Swaps in a nanobody against the transglycosylase RlpA

The target was the bacterial endolytic peptidoglycan transglycosylase RlpA, with the sequence MRLILLTLLSLTLTACSTFGPGSSDEGLASYYGSRHHGKKTASGEPFNQYALTAAHRTLPFGSKVRVTNLRNNKSVVVRINDRGPHVRKRIIDLSFQAAKDLDMLHDGVAPVRLQPLN
The starting binder was a nanobody with the sequence EVQLVESGGGLVEAGGSLRLSCVASGLTDDDYAMAWFRQVPGQEREFVSHIIWFHGYTYYADSVKGRFTISRDNAKNAMYLQMNELKPDDTAVYYCAAVRGFGIRFSDPENYDFWGQGTQVTVSS

Predicted structure:
Amino acid sequence: MRLILLTLLSLTLTACSTFGPGSSDEGLASYYGSRHHGKKTASGEPFNQYALTAAHRTLPFGSKVRVTNLRNNKSVVVRINDRGPHVRKRIIDLSFQAAKDLDMLHDGVAPVRLQPLN
Amino acid sequence: EVQLVESGGGLVEAGGSLRLSCVASGLTDDDYAMAWFRQVPGQEREFVSHIIWFHGYTYYADSVKGRFTISRDNAKNAMYLQMNELKPDDTAVYYCAAVRGFGIRFSDPENYDFWGQGTQVTVSS
């Protein structure tokens, strides 16, 4: 009674996957008002609204992060020099210049993806 | 107290131009924006243009882009709307609005704290 020889093809799946919406690297960005200019950030550096900097809850100060505006696919690289935001769904607060470069000033907030650059 | 006073509305033939003015008083902080909205009776207020005051950043609704220009005069604390190539569809009451702070959606009239009384613009065919 039947001997069936089954050849098993082994598939090795690479664990490189893109995480969808709601991951810690996607969320809302906003930006500082001009009244913050010159005030000390959590890193001790004075805030400069014309520099490419941002606040993040946990990334080390001095970290470089690519921020992509998911509405228009524009990107900017910012340096983390401050802490926050502490509002649900907001994952980064940008300098005015960074938000301008992302074309998000009119919108006030934008959905973004963060990509740390080591 | 913040007060916004519009002027410059009127009757104009299609293809013509008007210049609206809004003089603001009582806005002492640098962190404010001003905007133009317009309204046809029975419709919601429509965003036209805004300016982030300190930086001079401007933005336009698609329906007016290329025809309208928003500008400011810091010395007079005045905002202007130059309206060129006017169409009958531009007929509305035009409102000046202002808000303190950033990080808001500037096209949403609900985000503005201060409003003028409006000025009528009528474009005849």
Every structure here was computed, and so was every verdict on binding, which was read from the modelled complexes and how well their interfaces scored; nothing was measured.

The first variant put leucine in place of Tyr59, counting residues sequentially along each chain as shown. Tyr59 sat in the binder's second binding loop, CDR2, and packed against the target's His106. The starting design served as the template, meaning the best design so far. Carrying leucine at 59, the complex with the target was predicted to be much less stable than the template, which therefore stayed as it was. The model did not settle on a position for the new side chain, so its contacts cannot be read. A likely reason is that leucine, though greasy, has no aromatic ring to offer the histidine.

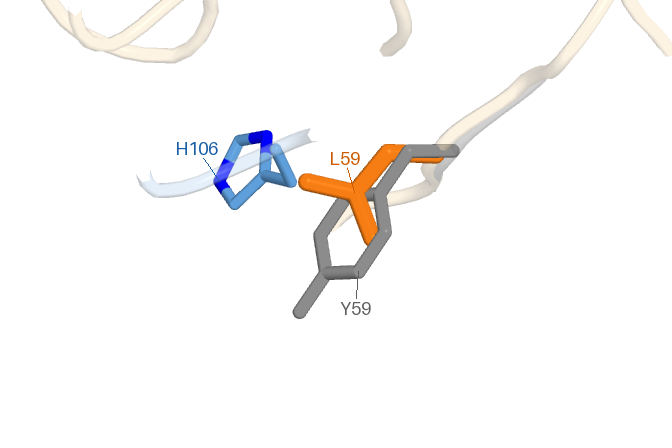
Leucine in place of the binder's Tyr59, laid onto the earlier design's pose near the target's His106, with the old side chain gray, the new one orange and the target blue. Only one of the repeated predictions is pictured each time, with dashes for its possible hydrogen bonds; a bond that most other predictions lack is treated as absent in the text.

The next variant made three swaps: alanine in place of Phe54 in CDR2, and arginine in place of Gly103 and valine in place of Ile104, both in CDR3. All three old residues made only slight contact: Phe54 with the target's Ser34, Gln49 and Tyr50, Gly103 with Tyr31, Gly108 and Val109, and Ile104 with His106, Asp107 and Gly108. Binding of the target by this binder after the three swaps was predicted to improve, and all three were carried into the template. Arg103 now packed against the target's Ser30 and Arg90, although it also lay near the like charges of Arg35 and Arg90. Val104 formed a backbone-to-backbone hydrogen bond with Gly108, while Ala54 still only grazed Ser34. The longer reach of arginine may have helped, but the swaps came together and none can be credited alone.

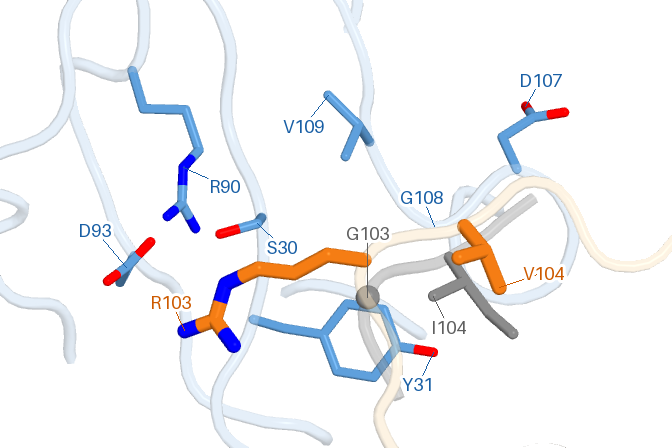
Arginine in place of the binder's Gly103 and valine in place of Ile104, with the target's Ser30, Tyr31, Arg90, Asp93, Asp107, Gly108 and Val109.

Two CDR2 positions changed in the following variant, with arginine in place of His50 and valine in place of Tyr59. Both old residues packed against the target's His106. Following these swaps, this binder was predicted to bind the target far more weakly, and the template was kept. Neither new side chain was placed reliably, so there were no new contacts to interpret. Valine, like leucine before it, lacks an aromatic ring, which may account for part of the loss. The share due to Arg50 remained unknown.

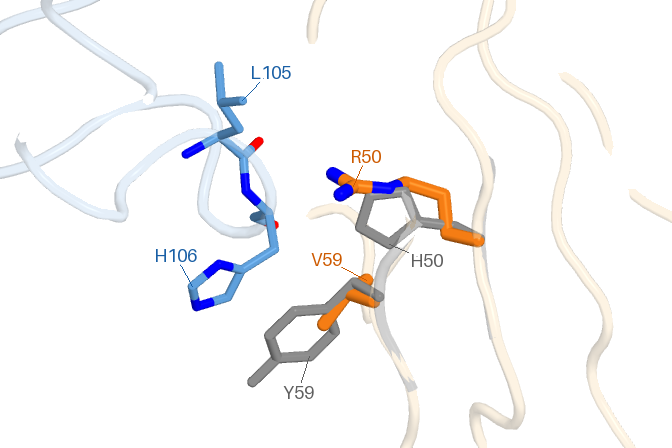
Arginine in place of the binder's His50 and valine in place of Tyr59, laid onto the earlier design's pose near the target's Leu105 and His106.

Then came a single swap in CDR2, phenylalanine in place of His55. The histidine hydrogen-bonded to the target's Gln49 and packed against Tyr50 and Phe96. Carrying phenylalanine at 55, the complex with the target was predicted to be more stable than the template, and the swap was carried forward. The hydrogen bond was gone, but Phe55 packed against Gly33, Ser34, Gln49 and Phe96. Elsewhere, the binder's Asp31 no longer packed against the target's Arg35. The probable gain was hydrophobic: a greasy ring suits a neighbor such as Phe96 better than a polar one does.

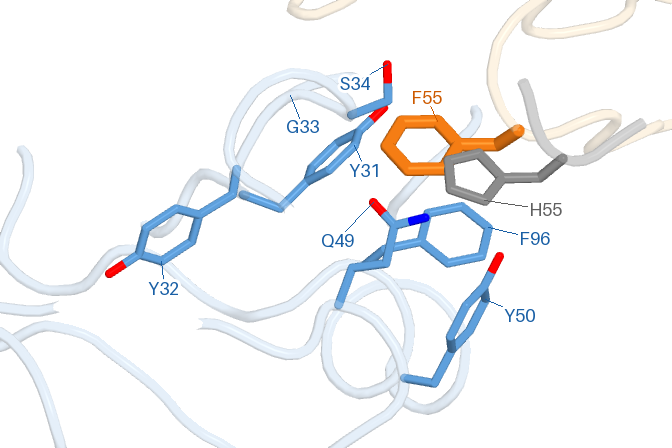
Phenylalanine in place of the binder's His55, with the target's Tyr31, Tyr32, Gly33, Ser34, Gln49, Tyr50 and Phe96.

The next variant carried leucine in place of Phe106 in CDR3. Phe106 packed against the target's His106 and also shared a backbone-to-backbone hydrogen bond with it. Binding of the target by this binder after the swap was predicted to deteriorate badly, so the template did not change. The backbone bond survived, but the packing on His106 did not. Contacts also thinned at a distance: the binder's Phe55 lost Gln49, Tyr57 lost Phe96, and Phe102 lost Gly33. The loss of the aromatic ring beside the histidine probably mattered.

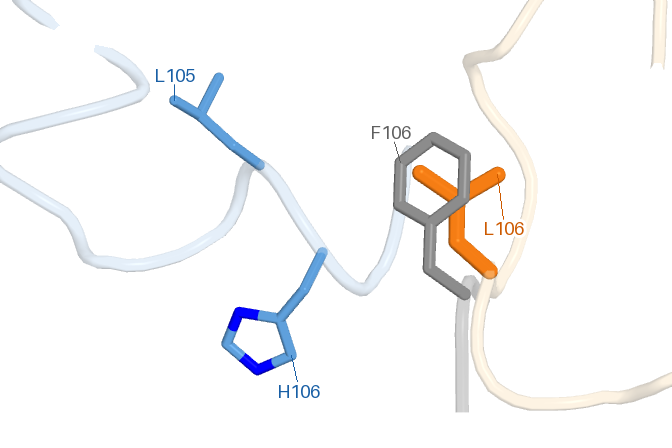
Leucine in place of the binder's Phe106, with the target's Leu105 and His106.

Three swaps came together next: glutamate in place of Tyr57 in CDR2, and glycine in place of Arg103 and alanine in place of Val104 in CDR3. Tyr57 packed against the target's Phe96, Lys100 and Leu105. Arg103 hydrogen-bonded to Ser30 while lying near the like-charged Arg90, and Val104 held its backbone bond to Gly108. Following these swaps, this binder was predicted to bind the target far more weakly, and none was kept. Glu57 kept the tyrosine's packing and added a salt bridge with Lys100, and the binder's Asp31 gained contacts with Gly33 and Arg35. Against that, Gly103 only brushed Val109, and Ala104 lost the bond to Gly108. The weakened CDR3 contacts may explain the result, but this variant could not separate the three swaps.

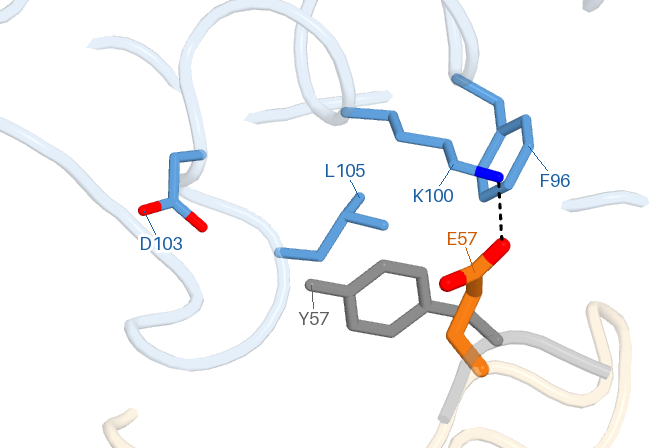
Glutamate in place of the binder's Tyr57, with the target's Phe96, Lys100, Asp103 and Leu105.

The following variant had leucine in place of Phe55 in CDR2 and histidine in place of Phe102 in CDR3. Phe55 packed against the target's Gly33, Ser34, Gln49 and Phe96, and Phe102 against Tyr31 and Gly33. Carrying both swaps, the complex with the target was predicted to be less stable than the template, which stayed in place. Leu55 touched only Tyr50 and Phe96. His102, by contrast, gained ground, with hydrogen bonds to the backbone of Tyr31 and Gly33 and packing that extended to Tyr32. Arg103 also packed on Ser30, while Tyr57 lost Lys100. The smaller contact made by leucine is a possible reason, though the pair was not separated.

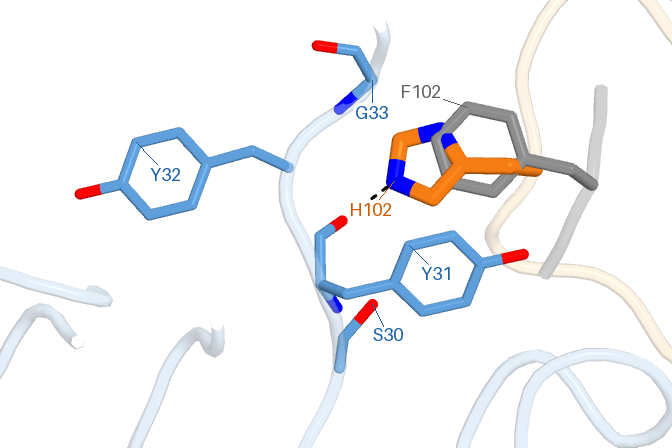
Histidine in place of the binder's Phe102, with the target's Ser30, Tyr31, Tyr32 and Gly33.

One swap followed in CDR3, tyrosine in place of Val104, whose contact was the backbone-to-backbone hydrogen bond with the target's Gly108. Binding of the target by this binder after the swap was predicted to deteriorate sharply, and the valine stayed. Tyr104 kept the same backbone bond, so the contacts do not explain the size of the drop. The bulk of tyrosine may have been hard to fit there.

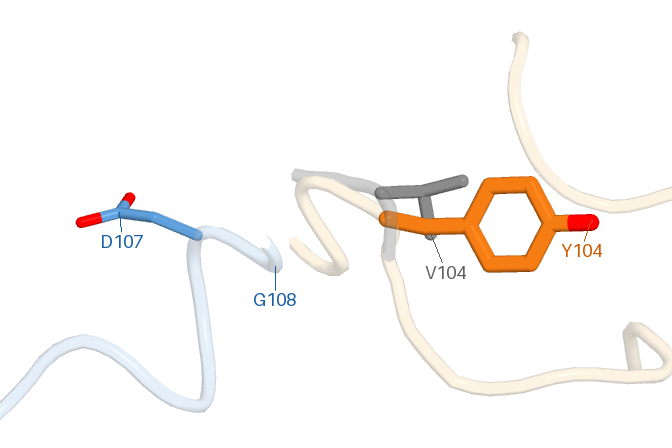
Tyrosine in place of the binder's Val104, with the target's Asp107 and Gly108.

Next, glutamine stood in place of Asp30 in CDR1 and aspartate in place of Tyr59 in CDR2. Asp30 made only slight contact with the target's Ser34, while Tyr59 packed against His106. Following the two swaps, this binder was predicted to bind the target far more weakly, and the template was unchanged. Neither new residue had a dependable position in the model. Aspartate is small, charged and without a ring, so it was probably a poor stand-in for tyrosine; the effect of Gln30 stayed hidden.

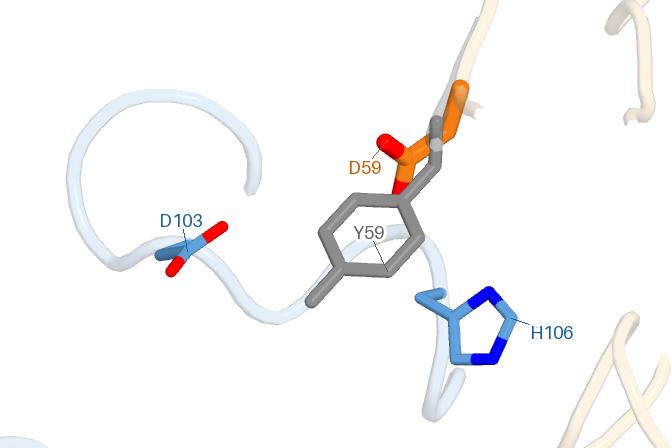
Aspartate in place of the binder's Tyr59, with the target's Asp103 and His106.

Another variant combined glutamate in place of Asp30 in CDR1 with alanine in place of Phe102 and isoleucine in place of Arg105 in CDR3. Asp30 again just grazed the target's Ser34, Phe102 packed against Tyr31 and Gly33, and Arg105 lay near the like charge of Arg71. Carrying these swaps, the complex with the target was predicted to be much less stable than the template, and all three were dropped. The model gave no trustworthy placement for any of them. Alanine offers far less surface than phenylalanine, which may have contributed, but the blame cannot be divided.

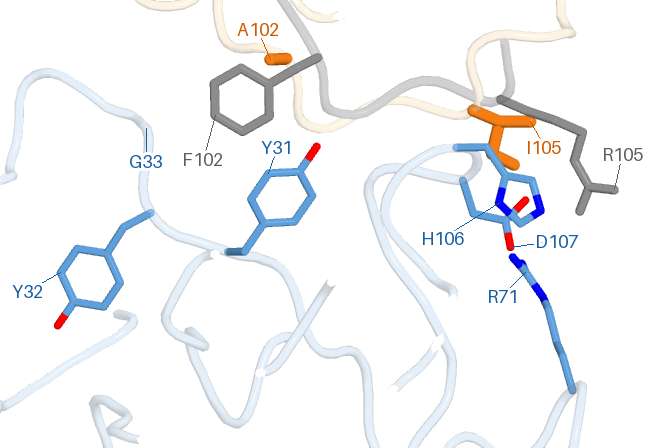
Alanine in place of the binder's Phe102 and isoleucine in place of Arg105, with the target's Tyr31, Tyr32, Gly33, Arg71, His106 and Asp107.

The next variant returned histidine to CDR2 in place of Phe55 and put proline in place of Arg105 in CDR3. Phe55 packed against the target's Gly33, Ser34, Gln49 and Phe96, and Arg105 sat near Arg71. Binding of the target by this binder after the two swaps was predicted to deteriorate greatly, so neither was retained. The new side chains could not be located with any certainty. Histidine is more polar than phenylalanine and probably suited Phe96 less well, but proline, which restricts the backbone, may have done as much harm or more.

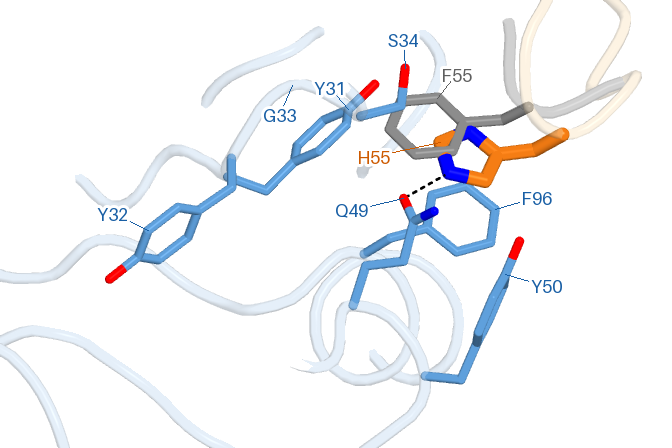
Histidine in place of the binder's Phe55, with the target's Tyr31, Tyr32, Gly33, Ser34, Gln49, Tyr50 and Phe96.

Two swaps came next: glutamate in place of Asp31 in CDR1 and isoleucine in place of Phe102 in CDR3. In the template, Asp31 touched the target's Arg35 only lightly, while Phe102 packed against Tyr31 and Gly33. Following these swaps, this binder was predicted to bind the target more strongly, and both entered the template. Glu31 formed a salt bridge with Arg35. Ile102 packed on Tyr31 and hydrogen-bonded to it through the binder's backbone, but gave up Gly33. Glutamate's longer side chain may have brought its charge within reach of the arginine, though the two swaps were not tested apart.

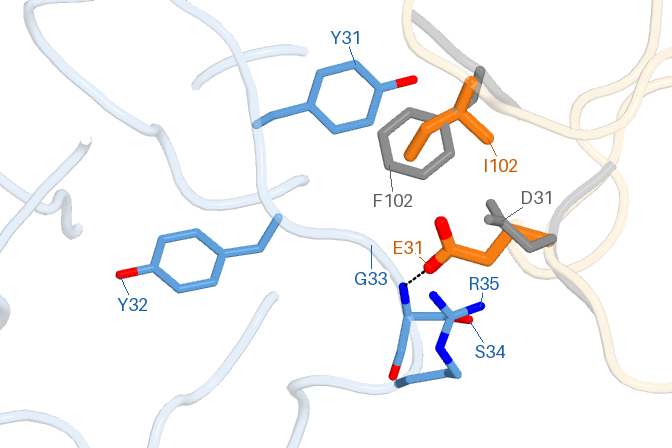
Isoleucine in place of the binder's Phe102 and glutamate in place of Asp31, with the target's Tyr31, Tyr32, Gly33, Ser34 and Arg35.

The following variant changed CDR3 twice, with valine in place of Arg100 and lysine in place of Arg105. Arg100 had no steady contact with the target. Arg105 made a salt bridge with the target's Asp107 while lying near the like-charged Arg71. Carrying both swaps, the complex with the target was predicted to be about as stable as the template, which was left unchanged. Lys105 made only slight contact with His106 and Asp107, while the binder's Asp29 and Asp30 each gained a salt bridge with Arg35. Those new bridges may have offset the lost one.

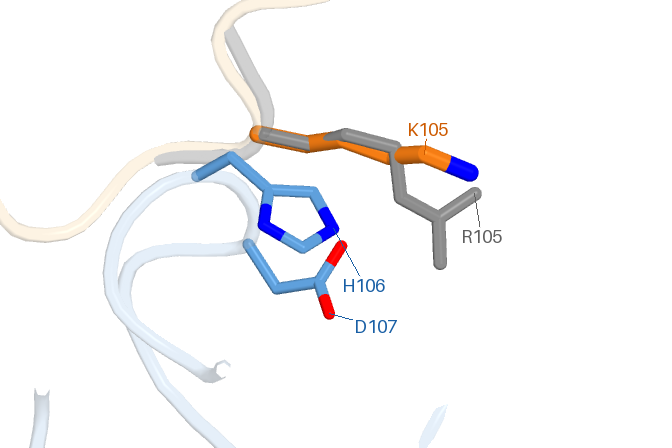
Lysine in place of the binder's Arg105, with the old binder laid onto the new pose, near the target's His106 and Asp107.

A single CDR3 swap followed, glycine in place of Arg103. The arginine's side chain hydrogen-bonded to the backbone of the target's Tyr31, and its charge lay near that of Arg90. Binding of the target by this binder after the swap was predicted to deteriorate, and Arg103 was kept. Gly103 only skimmed Tyr31, Gly108 and Val109. Ile102 also lost its backbone hydrogen bond to Tyr31, although Glu31 gained one to Ser34. With no side chain, glycine could not replace the arginine's hydrogen bond, which probably outweighed relief from the like charge.

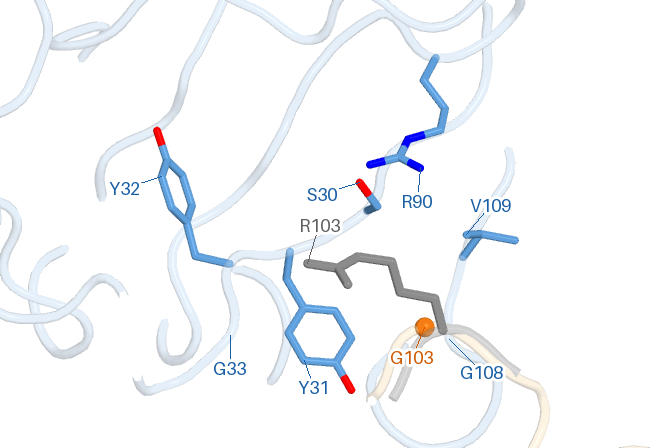
Glycine in place of the binder's Arg103, with the target's Ser30, Tyr31, Tyr32, Gly33, Arg90, Gly108 and Val109.

Next came glutamine in place of Tyr59 in CDR2, with phenylalanine in place of Arg103 and threonine in place of Val104 in CDR3. Tyr59 packed against the target's His106, Arg103 hydrogen-bonded to the backbone of Tyr31, and Val104 lightly touched His106, Asp107 and Gly108. Following the three swaps, this binder was predicted to bind the target far more weakly, and the template stood. None of the new residues was placed with confidence. Glutamine has no aromatic ring for His106, a plausible part of the loss, but the CDR3 swaps may have shared in it.

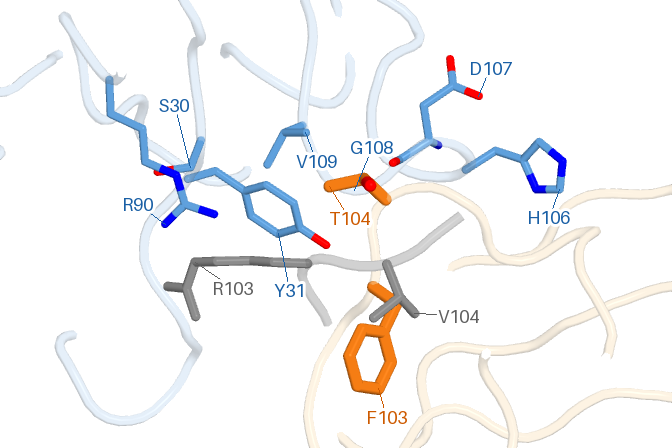
Phenylalanine in place of the binder's Arg103 and threonine in place of Val104, laid onto the earlier design's pose near the target's Ser30, Tyr31, Arg90, His106, Asp107, Gly108 and Val109.

The next variant paired tyrosine in place of Val104 with lysine in place of Arg105, both in CDR3. Val104 made light contact with the target's His106, Asp107 and Gly108, and Arg105 held its salt bridge with Asp107 near Arg71. Carrying both swaps, the complex with the target was predicted to be much less stable than the template, so neither was adopted. Tyr104 packed on Gly108 and Val109, Lys105 formed a backbone-to-backbone hydrogen bond with Asp107, and Glu31 gained contacts with Ser34 and Arg35. Phe55 lost Gly33. These mostly richer contacts do not explain the drop; tyrosine's bulk may again have been the trouble.

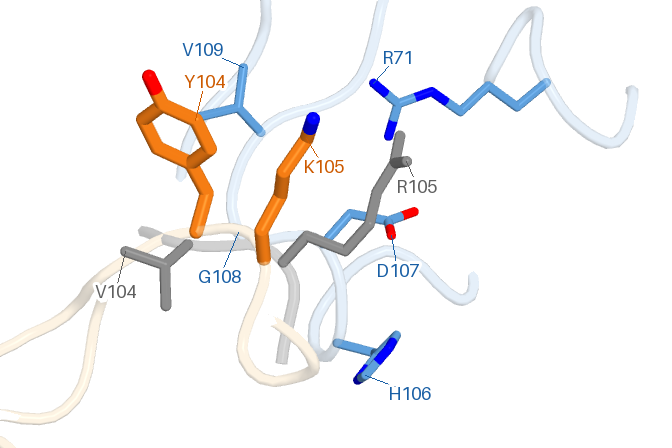
Lysine in place of the binder's Arg105 and tyrosine in place of Val104, with the target's Arg71, His106, Asp107, Gly108 and Val109.

The last variant changed the same two CDR3 positions, with aspartate in place of Val104 and proline in place of Arg105. The old residues made the contacts just described: light touches from Val104, and a salt bridge to the target's Asp107 from Arg105. Binding of the target by this binder after the two swaps was predicted to deteriorate severely, and the template remained. No reliable position emerged for either residue. Proline cannot supply the positive charge that arginine offered Asp107, and an aspartate nearby would add a like charge, so both may have hurt.

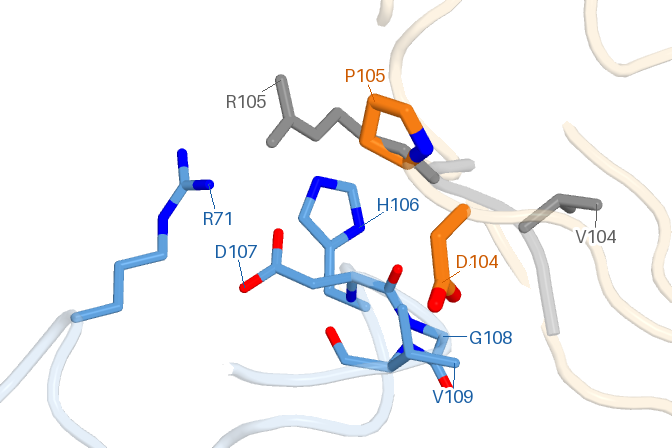
Aspartate in place of the binder's Val104 and proline in place of Arg105, laid onto the earlier design's pose near the target's Arg71, His106, Asp107, Gly108 and Val109.

The best design overall was thus the template formed when Glu31 and Ile102 came in. It also carried Ala54, Phe55, Arg103 and Val104, and was predicted to bind the target far more strongly than the starting nanobody. Its sequence was EVQLVESGGGLVEAGGSLRLSCVASGLTDDEYAMAWFRQVPGQEREFVSHIIWAFGYTYYADSVKGRFTISRDNAKNAMYLQMNELKPDDTAVYYCAAVRGIRVRFSDPENYDFWGQGTQVTVSS

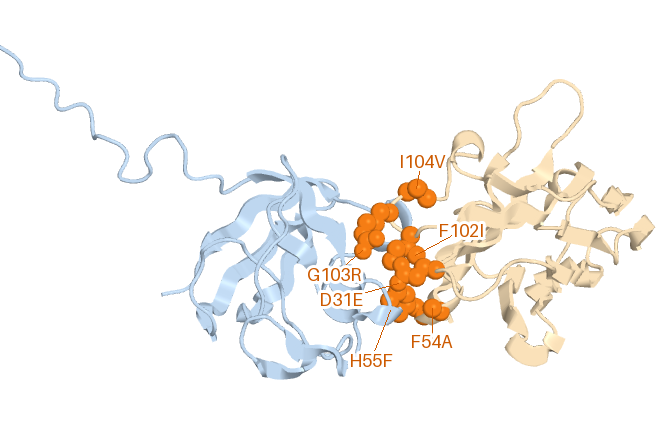
The whole final complex, with the target pale blue, the binder pale orange and the side chains that differ from the start shown as orange spheres.

Taken together, the predictions favored an aromatic cluster around the target's His106. Tyr59 and Phe106 of the binder carried much of it: leucine alone was costly at either position, and valine, aspartate and glutamine at 59 all appeared in variants that fell far behind. His50 packed there too, but its only replacement, arginine, was tested alongside a change at 59, so its own weight is uncertain.

Beside this cluster, position 55 favored phenylalanine, which packed on Phe96 and its neighbors and improved on histidine when tested alone. Leucine there remained doubtful, because it was tried only with a second swap. Tyr57 covered Phe96, Lys100 and Leu105 and seems worth keeping, though glutamate was never tried there by itself.

At the binder's edges, charge and hydrogen bonding appeared useful. Position 31 favored an acid facing the target's Arg35, and glutamate there arrived in a successful pair with Ile102, which packed on Tyr31. Position 103 favored arginine over glycine, even with Arg90 close by. Position 105 seemed to want a positive charge near Asp107: lysine was tolerated in one pair, while isoleucine and proline occurred only in variants that did much worse.

Position 104 called for restraint. Valine served well, and tyrosine was harmful alone and again in a pair. Alanine, threonine and aspartate were seen only in weaker combinations, so their own effects are unknown. The predictions therefore advise against bulk at 104, against losing the aromatic rings at 59 and 106, and against giving up the arginine at 103.